Researcher: The target is an M penetrans family 1 protein from Flavobacteriales: MRFFKYILPITAFLLIFSFVDHDFHTSTTKIELNSGSTSLNFTSKFVTADLEEGLGVSLQNEAEFKAAVERYLKSNFTVKINGVSKSYNFASVQTSPKATRLYFEIPNVGEIKSIEIRNAMLVNVFADQQNFMTFSINGKRDNFVSRKGNEVGKINL

The starting minibinder is: SDSDADAAMIAILTELMFPINMRLFNADDDGDGDDDEDRWYRLLRPLMRQRRRLERRIAARAQ

Computed backbone of the complex, before any changes:
């Protein structure tokens, strides 16, 4: 029976993946411009333990952790709108043992014809880091995944 | 071309990955890592690996 000879290697492959589940690292950022708004809003979710490892700062030192996360974001997440580099305002950090959420915005963006984001968050900490980005700009949607060696995504509207 | 086919597959994988990833994004941060989250992550991992493999293949051809 041909199916039987494949059962053992498939099972071994799945067991190997189970043992290395913690080697896959992800983050997600939603980038939104809602109808009637001029503020481009960013919501990011990171695994808290991954940030602790990358920053060398424990969540137990919450004020230090939040400050380190903000500095790290500003160095590793950059935005160009219509070819022009933009600074964003860091609104808040929500921490929990499992997840850390970052809220930041670019006010007064005007008409967006293109967005270019360099998202290098944790790509030098974890070789398998994949940073998901989903865009929702005035009803238009798009997606990009950044990783080490392919850290810049550009969306044309 | 082979790079165009790989790029098309990367786009398909990305479209499959994002609904799964948004389930994880919207999950309750206070959760204890329930079985539902683990199932979504286990679906996501092979897609992520294949997408990365194709990206590396395109990069190797560009050298």

Modeller: Every structure and binding outcome here is a computer prediction rather than a measurement.

Researcher: The first round swaps the binder's Phe25 to His and Gln50 to Arg. What happens?

Modeller: Phe25 lies against the target's Thr28, Lys30, Thr43 and Lys45, while Gln50 has no lasting contact. Predicted affinity falls, so the start remains the incumbent. His25 hydrogen-bonds to the target's Thr28, but the binder's Asn21 stops doing so, which may cancel the benefit.

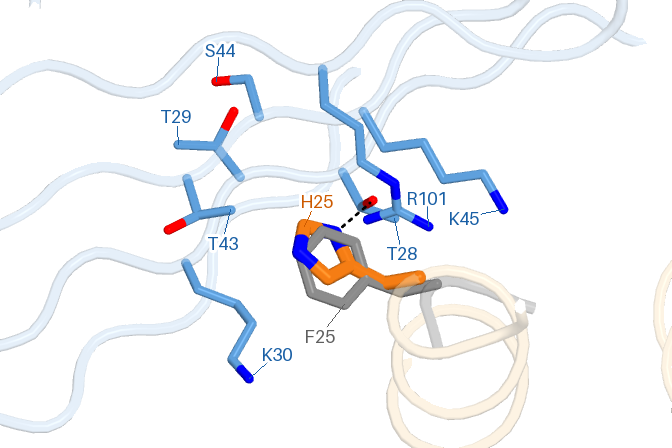
Phe25 to His near the target's Thr28, Lys30 and Lys45, with the old side chain gray, the new orange and target residues blue. Dashes in these pictures mark polar contacts in a single prediction; the text goes by what most predictions agree on, which may be fewer bonds.

Researcher: What about Phe25 to His with Met22 to Phe?

Modeller: Met22 rests on the target's Thr134. The pair ranks far lower, with no reliable docking to explain why. Two new rings a helical turn apart may fit poorly in this setting.

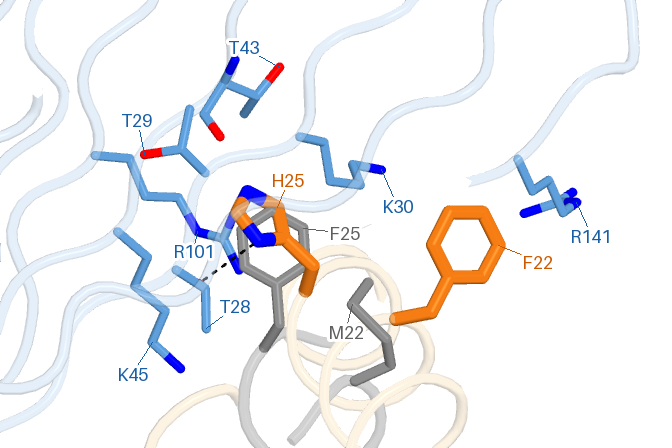
Phe25 to His and Met22 to Phe near the target's Thr28 and Lys30.

Researcher: And Met17 to Tyr with Phe25 to Glu?

Modeller: Met17 touches the target's Phe132, and Phe25 covers the strand surface around Thr28. This design is much less likely to bind, by the model, and finds no convincing placement. Tyrosine may be too bulky, or glutamate a poor substitute for a ring despite the lysines nearby.

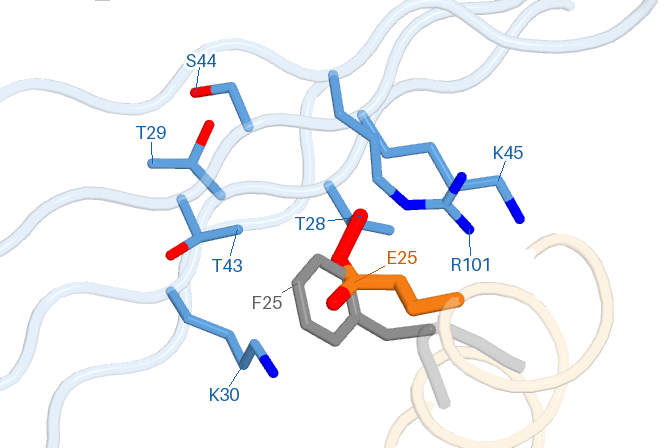
Phe25 to Glu among the target's Thr28, Lys30, Lys45 and Arg101.

Researcher: How do Glu15 to Met and Asp29 to Arg fare?

Modeller: Glu15 only grazes the target's Asn143, while Asp29, in the binder's loop, forms salt bridges with the target's Lys45 and Arg101. Predicted affinity falls sharply, and the arrangement becomes uncertain. Placing a positive charge against a positive patch is the likelier cause.

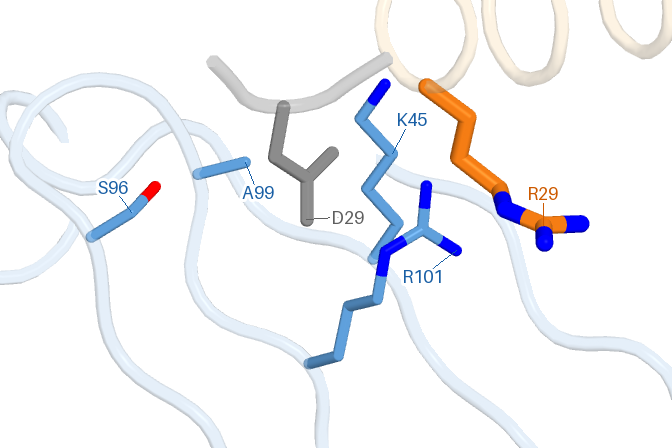
Asp29 to Arg, overlaid on the earlier pose, near the target's Lys45 and Arg101.

Researcher: Next, Pro19 to Glu and Arg51 to Gln?

Modeller: Pro19 has no regular partner, and Arg51, on the second helix, leans on the target's Val145. The ranking hardly moves, so the incumbent stays. Gln51 hydrogen-bonds to the target's Gln130, but contacts lost elsewhere may offset that.

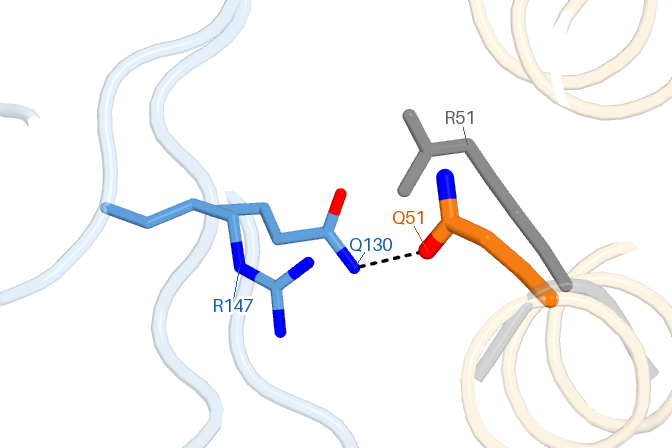
Arg51 to Gln near the target's Gln130 and Arg147, with the old binder overlaid on the new pose.

Researcher: What do Phe18 to Arg and Tyr41 to Phe do?

Modeller: Phe18 spreads over the target's strands at Phe132 to Thr134 and Asn143 to Val145. Tyr41 hydrogen-bonds to the backbone of the target's Phe24. The variant comes out far behind in the prediction, without a dependable pose. Charge probably suits that largely nonpolar patch badly, though losing the tyrosine hydroxyl could also matter.

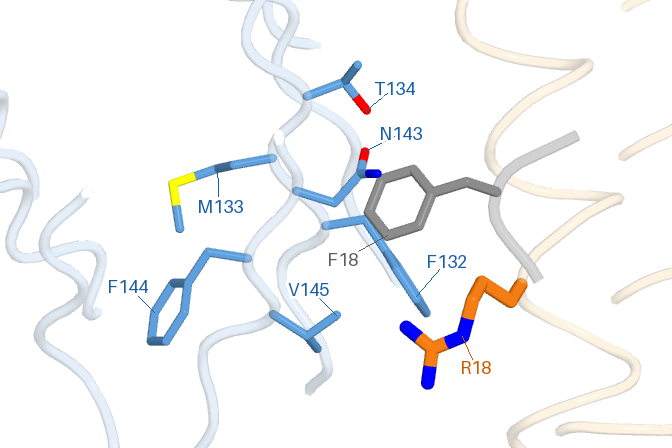
Phe18 to Arg by the target's Phe132, Phe144 and Val145.

Researcher: Suppose we swap Phe25 to Ile and Arg49 to Ile?

Modeller: Phe25 sits by the target's Thr28 and Lys45, and Arg49 lies along the target's Phe17 and Phe24. This underperforms badly in silico. Ile25 keeps the old neighbours, but Ile49 merely brushes Phe17, and the binder's Asp29 loses its bridge to Lys45. Shorter reach at position 49 or the missing ring at 25 could be responsible.

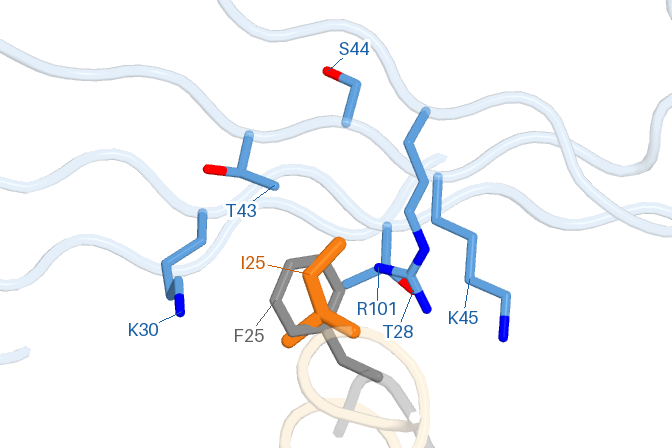
Phe25 to Ile beside the target's Thr28, Thr43 and Lys45.

Researcher: What about Asn21 to Leu with Pro46 to Ala?

Modeller: Asn21 hydrogen-bonds to the target's Thr28 and touches Phe132, while Pro46 makes no consistent contact. Predicted affinity rises, and this becomes the incumbent. Leu21 gives up the hydrogen bond but stays on Phe132, plausibly a better partner for a greasy side chain. Removing proline may also steady the second helix, so the credit can't be assigned.

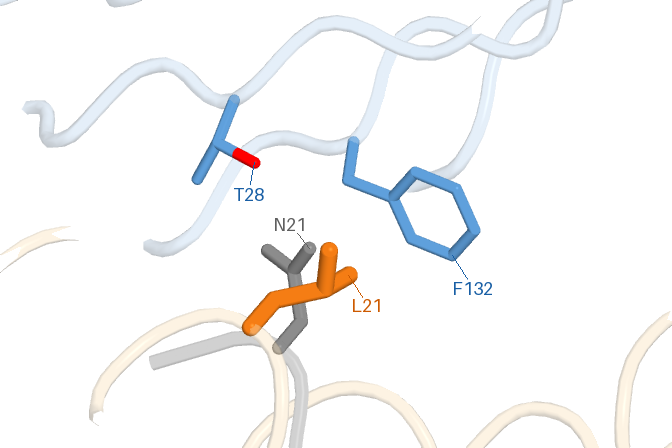
Asn21 to Leu by the target's Thr28 and Phe132.

Researcher: From there, Leu21 to Tyr and Phe25 to His?

Modeller: Leu21 rests on the target's Phe132, with Phe25 a turn away over Thr28. The combination ranks much lower and yields no trustworthy complex. Tyrosine may be too large for the space leucine fills.

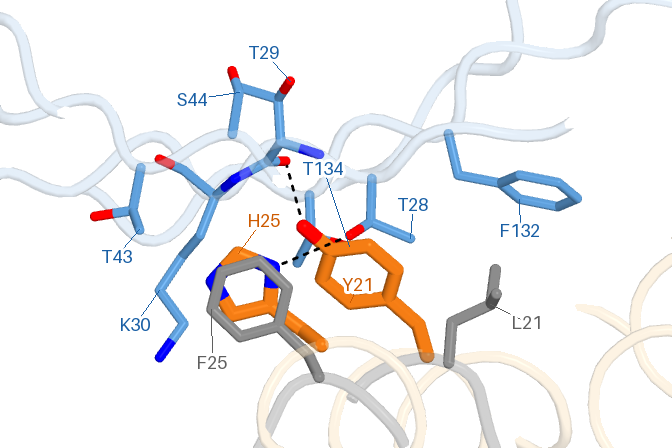
Leu21 to Tyr and Phe25 to His near the target's Thr28 and Phe132.

Researcher: And Phe25 to His with Ala27 to Met?

Modeller: Besides Phe25's packing around Thr28, both residues make backbone hydrogen bonds to the target's Arg101. The design comes out ahead in the prediction, and both swaps carry forward. Those backbone bonds persist, His25 hydrogen-bonds to Thr28, and the binder's Asn26 bonds to the target's Lys30. Unlike in the first round, there is no bond from Asn21 to lose, which may explain the difference. Met27 could also contribute, though it gains no partner.

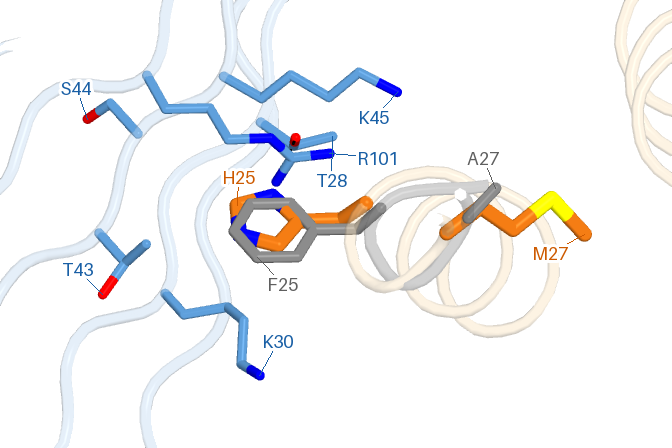
Phe25 to His and Ala27 to Met near the target's Thr28, Lys30 and Arg101.

Researcher: How about Met22 to Phe with Arg51 to Gln?

Modeller: Met22 now touches the target's Thr28, Lys30 and Thr134. Arg51 hydrogen-bonds to the target's Gln130 but sits near the like-charged Arg147. This outperforms the incumbent in silico and replaces it. Phe22 extends onto Thr29, Phe132 and Met133, spanning neighbouring strands, while Gln51 keeps the hydrogen bond without the repulsion. Either may help. Phe22 with His25 ranked far lower when position 21 was asparagine, so context seems to matter.

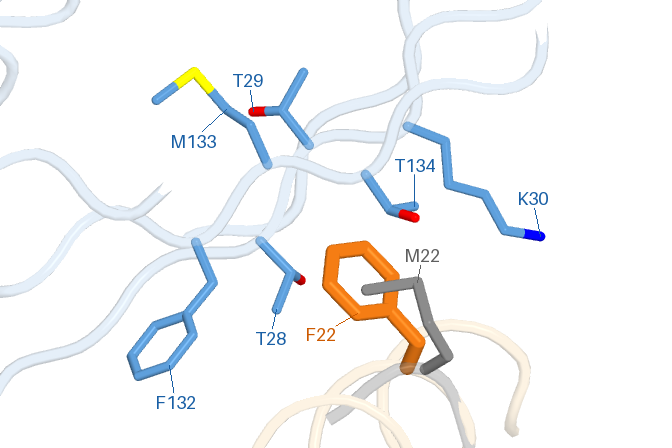
Met22 to Phe over the target's Thr28, Lys30, Phe132 and Thr134.

Researcher: What happens with Phe18 to Val and Leu24 to Ala?

Modeller: Phe18 covers the target's Phe132 and Asn143 to Val145, and the binder's Leu24 bonds through its backbone to the target's Lys45. Predicted affinity drops steeply. Ala24 retains that bond, but Val18 no longer reaches Phe144 or Val145, suggesting that position 18 needs size as well as nonpolar character.

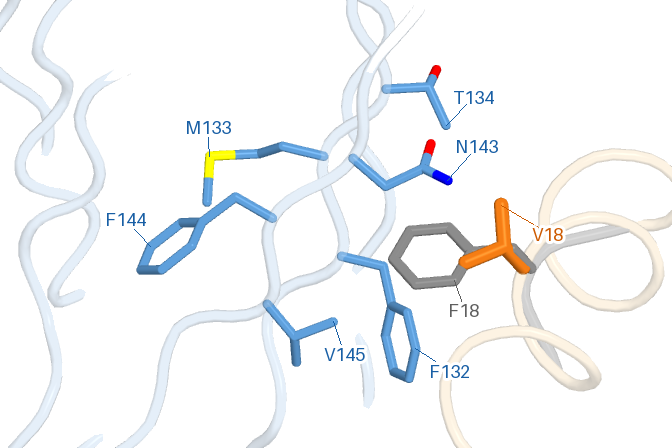
Phe18 to Val by the target's Phe132, Asn143, Phe144 and Val145.

Researcher: And Asn26 to Asp with Leu43 to Arg?

Modeller: Asn26 hydrogen-bonds to the target's Lys30, and Leu43 has no settled contact. The prediction is about level, so neither is kept. Asp26 makes a salt bridge with Lys30, perhaps worth little more than the hydrogen bond once the cost of shedding water is paid.

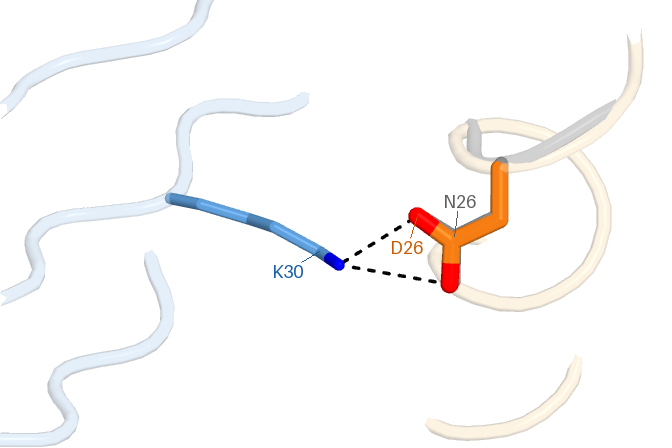
Asn26 to Asp beside the target's Lys30.

Researcher: What of Met17 to Trp and Phe22 to Leu?

Modeller: Both old residues touch the target's Phe132, with Phe22 also reaching across to Thr28 and Lys30. By the model, this variant is far less likely to bind, and its position is unresolved. Tryptophan may crowd the interface, or leucine may cover too little of the strands.

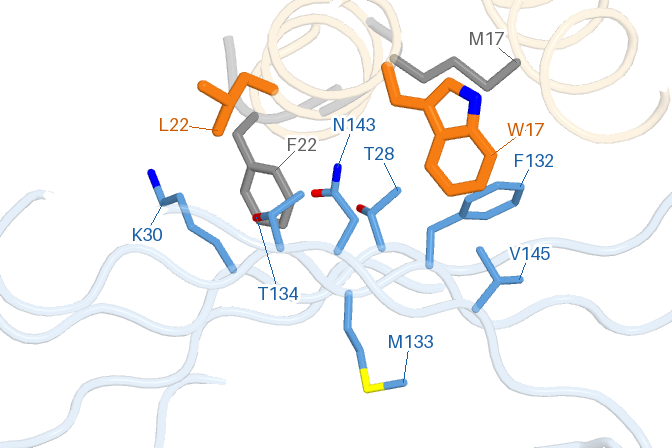
Met17 to Trp and Phe22 to Leu around the target's Thr28, Phe132 and Thr134.

Researcher: Then Met17 to Ala and Asp34 to Ser?

Modeller: Met17 meets the target's Phe132, while Asp34, in the loop, has no stable partner. Predicted affinity is essentially unchanged, and the incumbent holds. Ala17 still touches Phe132, so a long side chain seems unnecessary there.

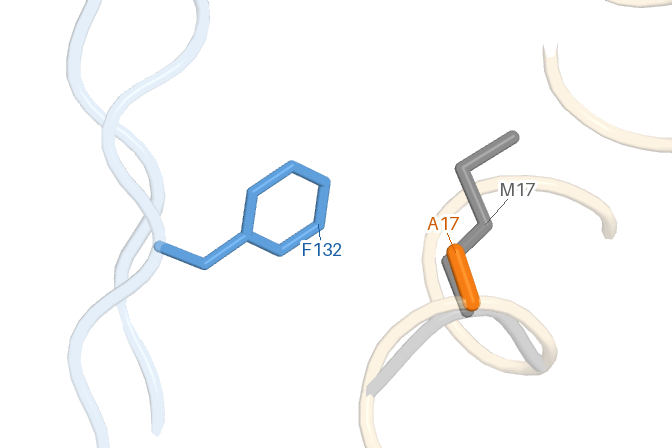
Met17 to Ala beside the target's Phe132.

Researcher: What about Asp2 to Glu and Pro19 to Asp?

Modeller: Neither first-helix residue engages the target steadily. The variant ranks about even with the incumbent and isn't adopted. The new residues find no partners either, which probably explains the tie.

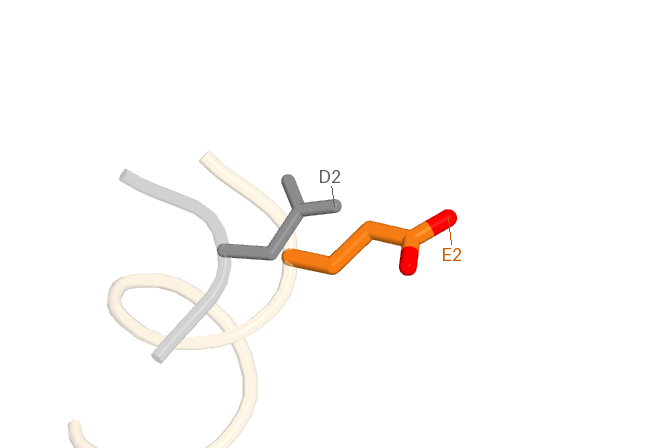
Asp2 to Glu, with no target residue close enough to draw.

Researcher: Which design is best overall?

Modeller: The one carrying Asn21 to Leu, Met22 to Phe, Phe25 to His, Ala27 to Met, Pro46 to Ala and Arg51 to Gln. It ranks far above the start, with a confidently predicted interface: SDSDADAAMIAILTELMFPILFRLHNMDDDGDGDDDEDRWYRLLRALMRQQRRLERRIAARAQ

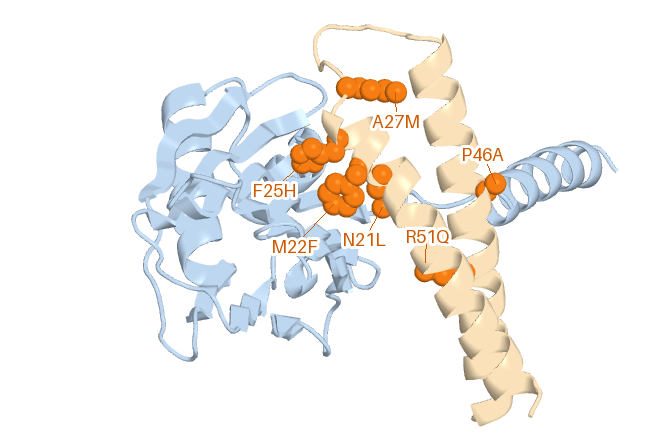
The final complex, with the target pale blue, the binder pale orange and side chains changed from the start as orange spheres.

Researcher: So what does this target want from a binder?

Modeller: The predictions favor nonpolar cover for the target's strands around Phe132: broad rings at binder positions 18 and 22, and leucine at 21. Alongside Leu21, His25 offers both a ring and a hydrogen bond to the target's Thr28.

Around that core, they favor Asn or Asp at 26 facing the target's Lys30, and an acid at 29 facing its Arg101. On the second helix, Met48 and Arg49 cover the target's Phe24, neutral Gln51 bonds to its Gln130, and Arg52 and Glu55 pair with its Asp128 and Arg147.

They disfavor designs with a small or charged residue at 18, bulky aromatics at 17 or 21, Glu or Ile at 25, or a positive charge at 29. Since the swaps all come in pairs, each of these preferences is an inference.